User: The target is a bacterial peptidase A2 domain-containing protein.

Target sequence: MRDYKFYYLPVAQKDKNGKVFYMPKPIIDVGINYKRGSPIIIKTLIDSGADHNFLPAFLGEILKIPIRKGRKQIITGIGGIRIESFYHDGIGIFIEGHKIKTDAHFSYNQQISLLGQNGFFDKCSKIVFNRREEEVIVTV

Starting nanobody, numbered sequentially along the chain: QLQLVESGGGLVQAGGSLRLSCTASGSADLYGWFRQGPGKEREFVAVIFTAGGKTYYVDSVKGRFTISRDNAKNTLYLQMNSLKSEDTAVYYCAAIKDLFVYKFYWGKGTRVTVSS

Modelled complex:
Amino acid sequence: MRDYKFYYLPVAQKDKNGKVFYMPKPIIDVGINYKRGSPIIIKTLIDSGADHNFLPAFLGEILKIPIRKGRKQIITGIGGIRIESFYHDGIGIFIEGHKIKTDAHFSYNQQISLLGQNGFFDKCSKIVFNRREEEVIVTV
Amino acid sequence: QLQLVESGGGLVQAGGSLRLSCTASGSADLYGWFRQGPGKEREFVAVIFTAGGKTYYVDSVKGRFTISRDNAKNTLYLQMNSLKSEDTAVYYCAAIKDLFVYKFYWGKGTRVTVSS
Repeated sequence: MRDYKFYYLPVAQKDKNGKVFYMPKPIIDVGINYKRGSPIIIKTLIDSGADHNFLPAFLGEILKIPIRKGRKQIITGIGGIRIESFYHDGIGIFIEGHKIKTDAHFSYNQQISLLGQNGFFDKCSKIVFNRREEEVIVTV
Repeated sequence: QLQLVESGGGLVQAGGSLRLSCTASGSADLYGWFRQGPGKEREFVAVIFTAGGKTYYVDSVKGRFTISRDNAKNTLYLQMNSLKSEDTAVYYCAAIKDLFVYKFYWGKGTRVTVSS
């Protein structure tokens, strides 16, 4: 087991009056690759509320993933809006050189990279969110 | 409000070369070129990451197209060599300001026509 510490990153948000403020979130740098491809470094949100890893489809295209050939899943959102996603295995997540073999769902409507329960949390020993100190520790 | 302005499109014979330019009004973490051919969806052509300068290309243009950036002028380039008729498209400059949110800012596009 090895601990990797990350600091929260500020995310710009707007209040009810349209004024910008910053919210710290547990966003970490990870390497992502497909099969034997070279990793690219991206920012991902560690999201305990996400069922799976969800990645923007354009990221998958850069990684040369045949996105639309993956297992299709349609999620019906609020207001009946349909959101397509495409499942792929063969995904590597790198935390400072440590590789986690996993999978992800890719969508052209997904703008934020999420690391979720099935595919990230379940492959870690534990994840500790210290909101007061704006730190997150990932143990693998 | 990241503004992107393309230039350099035009008519060129197959086998020829063309250089596209894109001036950005501010900085971004990723810059790229996308294209939309007649009756087709917009597709990725090339991207360059500002940190480290890594580049990625769609397979169909590898070895023929080169993406580059002039940081001082905040200008993105696409050098297109050995052009083929299938490269005919409207080419769009694109950028992601912050790699946490994959929100693309787009230029208006510049038309490239490759005659055979």

Advisor: All structures and binding outcomes here are computer predictions, with designs compared by a model's interface score rather than by experiment.

User: The first mutant has K to R at position 54, where the binder's lysine grazes target P39. What happens?

Advisor: The predicted effect is neutral, so the starting design remains the parent. Arginine keeps the positive charge and only brushes target S38 and P39.

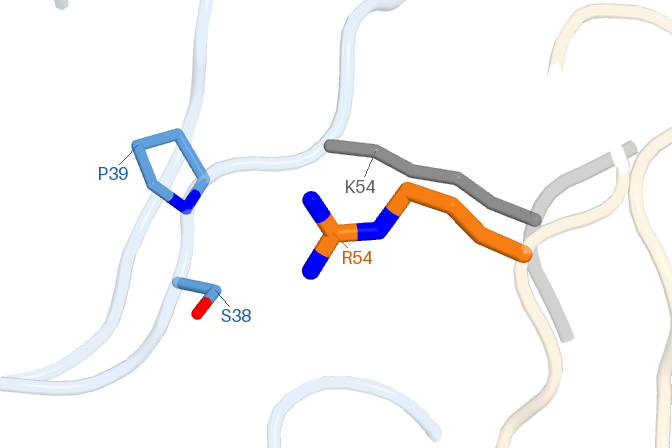
K to R at position 54, with the old side chain gray, the new one orange and target S38 and P39 blue. Throughout, dashed lines are the polar contacts of just the one model drawn; some don't hold up in repeat predictions, and the text doesn't count them.

User: What about F to Y at position 104? The phenylalanine rests against target F58.

Advisor: This mutant is inferior by the score and is dropped. Its pose is uncertain, but a hydroxyl may be unwelcome at this nonpolar contact.

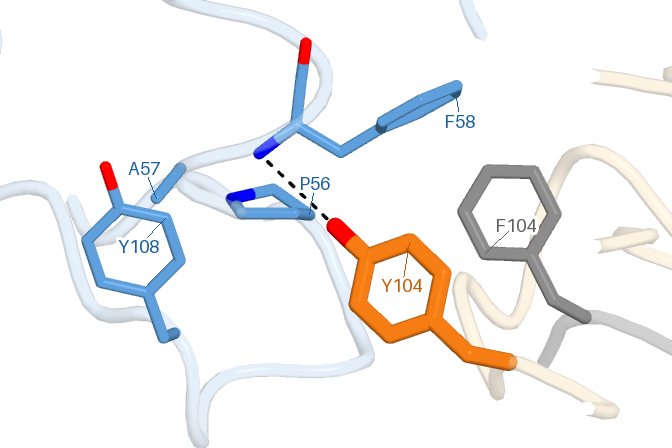
F to Y at position 104, with target P56, A57, F58 and Y108.

User: Suppose F to Y at position 104 comes with L to W at position 99, whose leucine skims target K43?

Advisor: The predicted effect is negative, and the parent stays. No reliable pose emerges, and since Y104 is unfavorable alone, tryptophan's role is unclear.

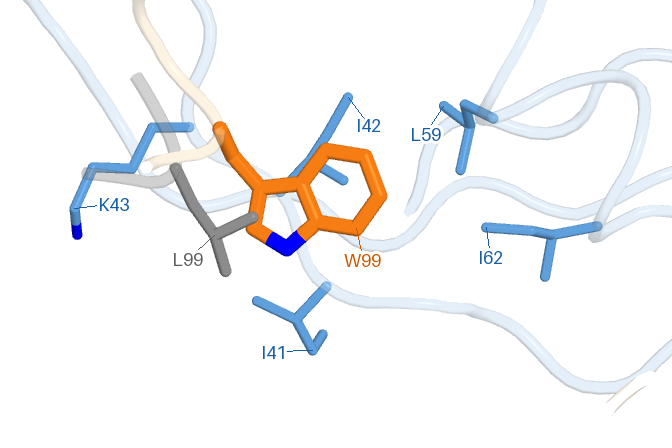
L to W at position 99, with target I41, I42 and K43.

User: How about D to S at position 98 with F to P at position 104? The aspartate has no stable target contact, while the phenylalanine meets target F58.

Advisor: This mutant is superior by the score and becomes the parent. S98 also lacks a steady partner, and P104 keeps the F58 contact. Binder I96 now reaches F58 too, and K103 replaces Y102 in packing against target Q111. Proline may favorably constrain the loop, though neither substitution is tested alone.

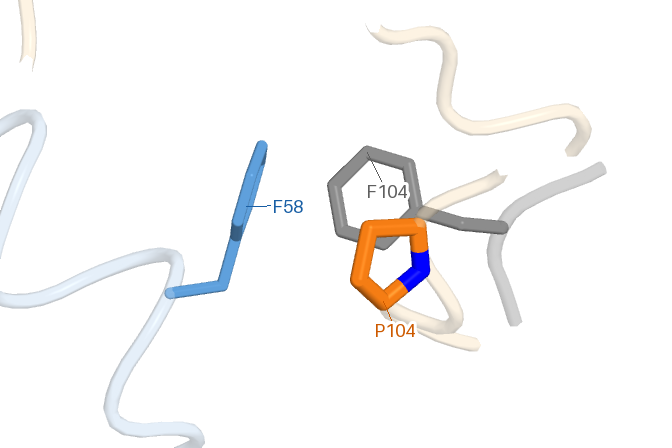
F to P at position 104, with target F58.

User: What follows from L to W at position 99 with K to L at position 103? L99 grazes target K43, and K103 lies against target Q111.

Advisor: A far weaker binder is expected, so the parent stands. Without a dependable pose, the cost of added bulk cannot be separated from that of losing lysine.

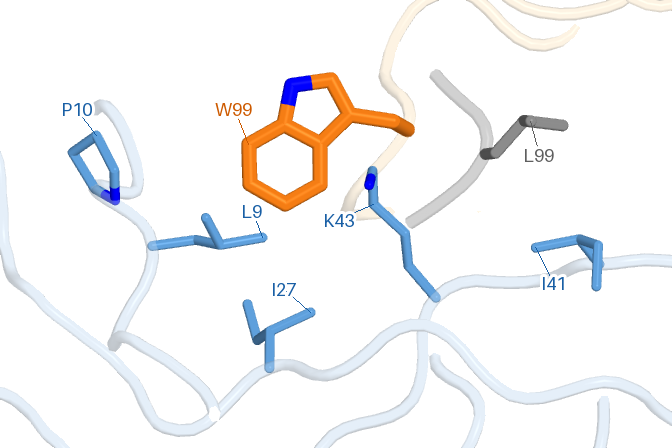
L to W at position 99, with target I27, I41 and K43.

User: And K to R at position 54 on this parent, where lysine still skims target P39?

Advisor: It is about level by the score and is not adopted. Arginine just brushes target I41, and binder Y56 gains contact with P39. Position 54 appears peripheral.

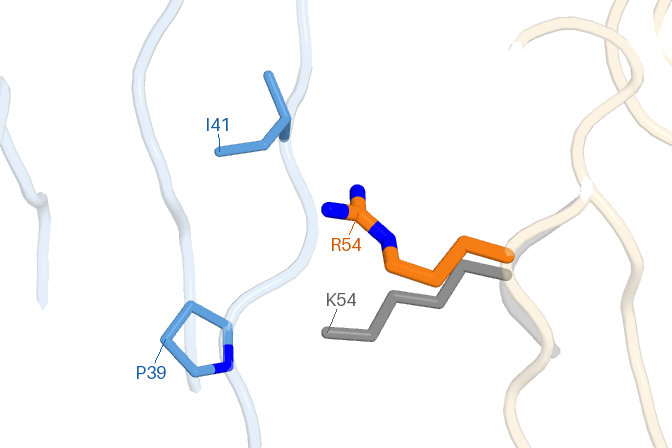
K to R at position 54, with target P39 and I41.

User: Take V to Y at position 101 and K to H at position 103. Both old residues lean on target Q111.

Advisor: The predicted effect is neutral, leaving the parent unchanged. Both new residues hydrogen-bond to Q111, and Y101 sits against target Q111 and I112. These bonds may merely replace bonds to water.

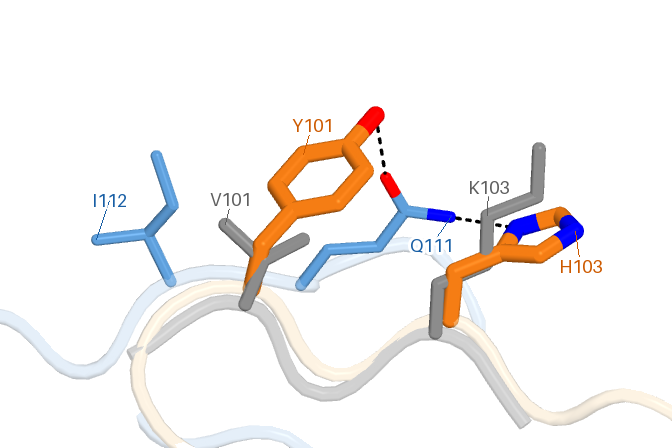
V to Y at position 101 and K to H at position 103, with target Q111 and I112.

User: What about F to T at position 100 with Y to E at position 102? F100 contacts target I27, K43 and I112. Y102 contacts target I42, P56 and L59, and shares a backbone hydrogen bond with Q111.

Advisor: The mutant is far inferior by the score and is discarded. It cannot be placed reliably, but smaller, polar side chains probably suit these largely hydrophobic patches poorly.

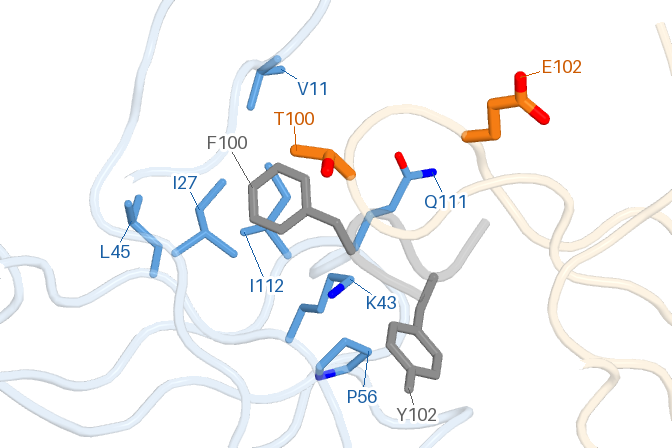
F to T at position 100 and Y to E at position 102, overlaid on the parent's pose, with target I27, P56 and I112.

User: And at those same contacts, F to A at position 100 with Y to R at position 102?

Advisor: The predicted effect is strongly negative, so the parent stays. The pose is again uncertain. Either charge at 102 may be unwelcome, but both mutants also lose the F100 ring.

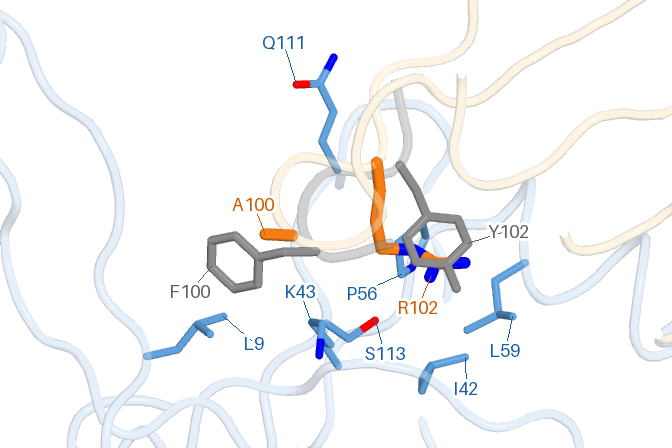
F to A at position 100 and Y to R at position 102, overlaid on the parent's pose, with target I42, K43, P56 and L59.

User: Consider L to F at position 30 with F to Y at position 100. L30 touches target I62, and F100 sits among target I27, K43 and I112.

Advisor: This is expected to be a weaker binder and is set aside. With no trustworthy pose, crowding at 30 and a buried hydroxyl at 100 are only possibilities.

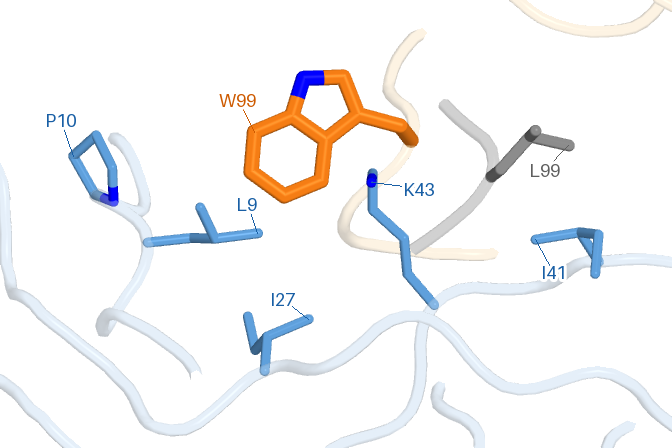
L to W at position 99 belongs to a separate mutant, shown with target I27, I41 and K43.

User: That separate mutant precedes the substitutions at 30 and 100 and shares their parent. It has L to W at position 99 and K to Y at position 103, replacing a light contact with target K43 and packing against target Q111. How does it fare?

Advisor: It is inferior by the score, and the parent stays. No pose is dependable. Every mutant with W99 loses ground, suggesting excess bulk, though tryptophan never appears alone.

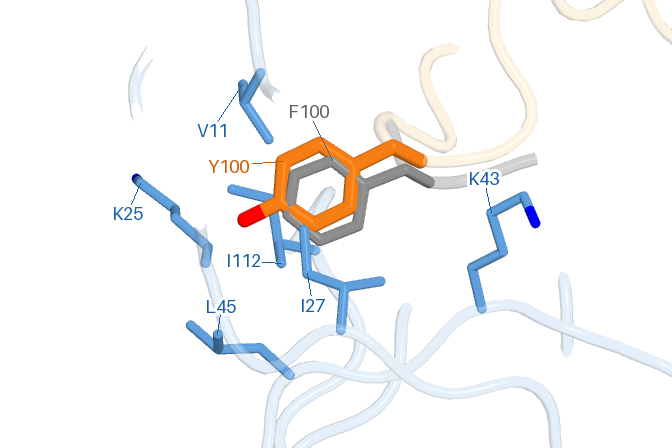
F to Y at position 100, from the mutant also altered at 30, with target I27, K43, L45 and I112.

User: What about V to I at position 47 with F to Y at position 49? The valine contacts target I62, and the phenylalanine target I40.

Advisor: The predicted effect is positive, making this the parent. I47 only grazes I62, while Y49 lies against target I41 and hydrogen-bonds to its backbone. Binder L99 gains packing and a backbone hydrogen bond with target K43, and F100 reaches target L45. Tyrosine may anchor the binder along this strand, though I47 could contribute.

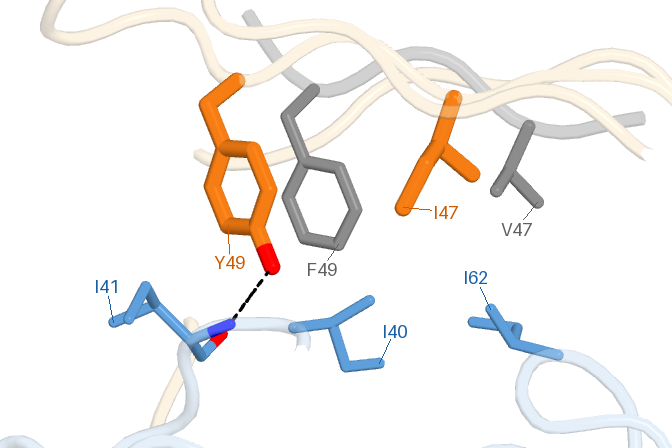
V to I at position 47 and F to Y at position 49, with target I40, I41 and I62.

User: And Y to M at position 49, replacing the tyrosine bonded to target I41?

Advisor: A much weaker binder is expected, so Y49 stays. Methionine only skims target I40 and I41 and lacks the hydrogen bond. L99 loses its backbone bond, and F100 loses target L45. Binder Y57 gains a backbone bond to target K64, but binder K62 nears that like charge. Tyrosine's ring and hydroxyl likely help position the wider interface.

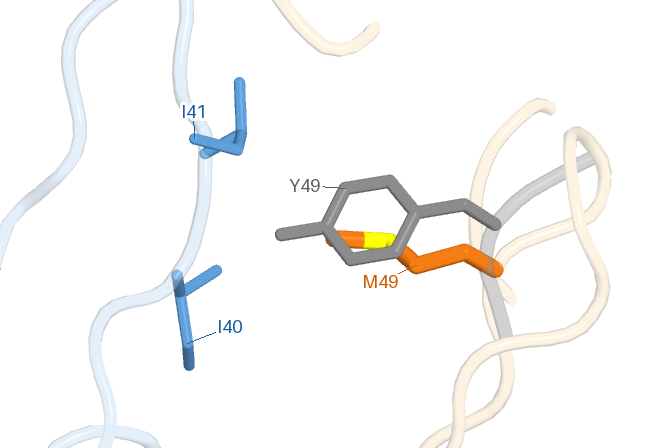
Y to M at position 49, with target I40 and I41.

User: How about Y to T at position 102 with P to F at position 104? The tyrosine meets target I42, P56, L59 and Q111, and the proline target F58.

Advisor: By the score it is far inferior, and the parent is kept. No convincing pose emerges. Threonine may offer too little nonpolar surface, and removing proline may loosen the loop.

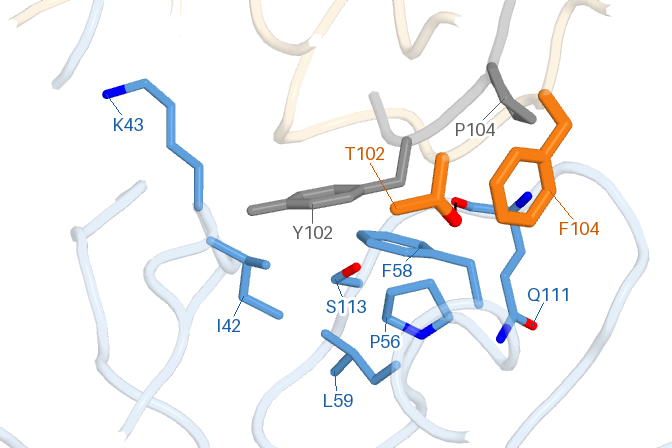
Y to T at position 102 and P to F at position 104, with target P56, F58 and L59.

User: What does L to Y at position 99 do? Leucine rests on target K43, and their backbones hydrogen-bond.

Advisor: The predicted effect is negative, so L99 remains. Tyrosine still contacts K43 but loses the bond. Binder Y49, F100 and Y102 lose packing with target I41, K43 and I42 respectively, although F34 and V101 gain contacts. The larger ring may push the loop off the strand.

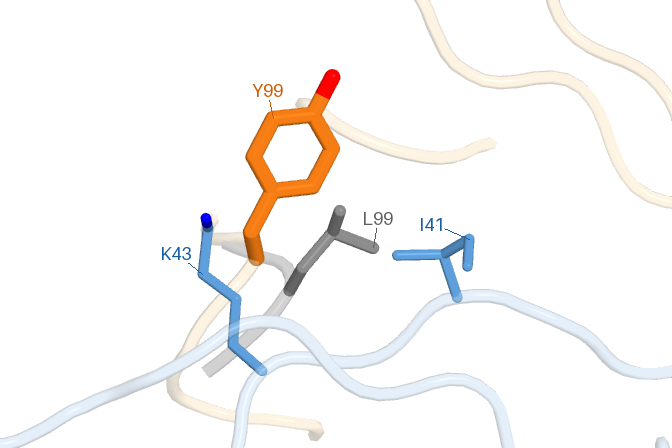
L to Y at position 99, with target I41 and K43.

User: And P to D at position 104, where proline sits against target F58?

Advisor: It is inferior by the score, so proline stays. Aspartate still meets F58, but L99 loses its backbone bond, Y102 loses target I42, and packing against target Q111 shifts from K103 to Y102. A charge beside the aromatic ring, or a freer loop, may be responsible.

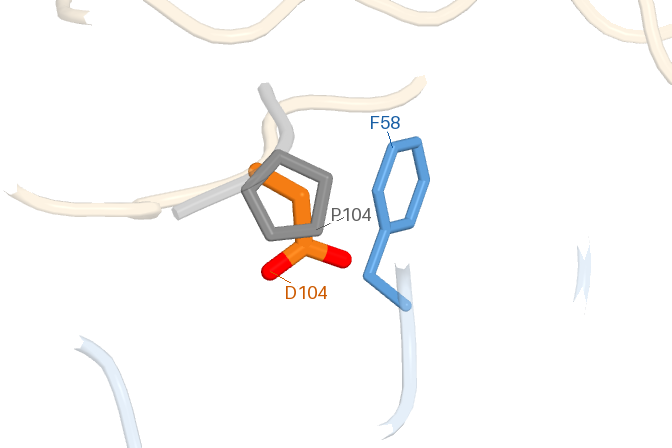
P to D at position 104, with target F58.

User: What about Y to I at position 102? Tyrosine contacts target I42, P56 and L59, with a backbone bond to Q111.

Advisor: This is expected to be a far stronger binder and becomes the parent. Isoleucine retains P56, L59 and the backbone bond, and trades I42 for target F58. Binder F34 gains target I62, and V101 gains Q111. A compact, fully nonpolar side chain seems to fit this patch better.

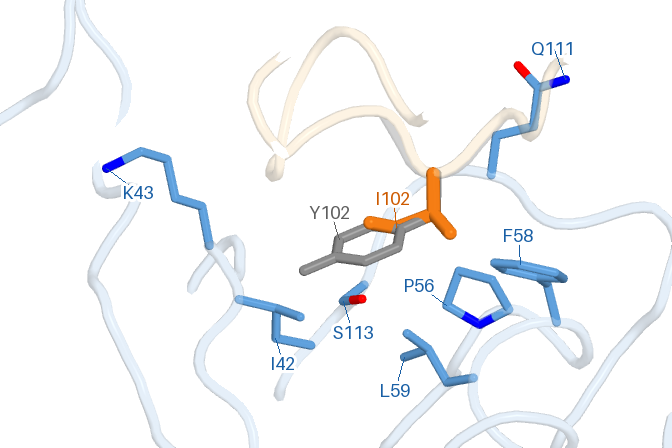
Y to I at position 102, with target P56, F58, L59 and Q111.

User: Which design is best overall, and what does this target want?

Advisor: The best design is: QLQLVESGGGLVQAGGSLRLSCTASGSADLYGWFRQGPGKEREFVAIIYTAGGKTYYVDSVKGRFTISRDNAKNTLYLQMNSLKSEDTAVYYCAAIKSLFVIKPYWGKGTRVTVSS

It carries I47, Y49, S98, I102 and P104, is far superior to the start by the score, and has a confidently predicted interface.

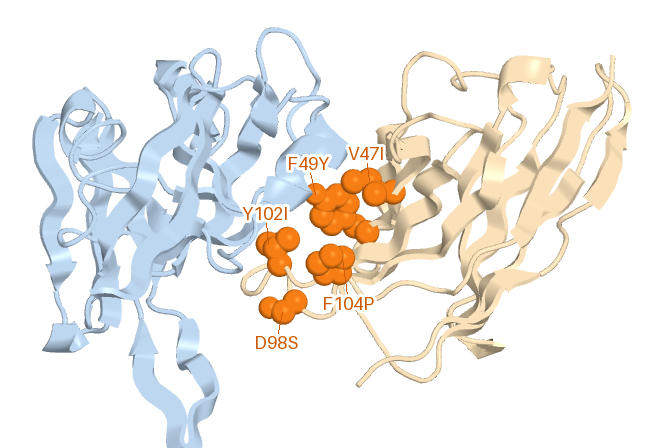
The final complex, with the target pale blue, the binder pale orange and side chains that differ from the start as orange spheres.

The predictions favor nonpolar coverage of target F58, L59 and I62, supplied by binder F34, F44, I47, I96, I102, P104 and W106, beside a salt bridge from binder R42 to target E61. Along the target's stretch from P39 to K43, binder Y56, Y49 and L99 combine packing with hydrogen bonds to the backbone.

The favored side chains are tyrosine at 49, leucine at 99, isoleucine at 102, proline at 104 and, on evidence from paired substitutions only, phenylalanine at 100. The predictions disfavor methionine at 49, large aromatics at 99, tyrosine or aspartate at 104, and small or charged replacements at 100 and 102 together. Arginine at 54 and extra hydrogen bonds to target Q111 bring no evident gain.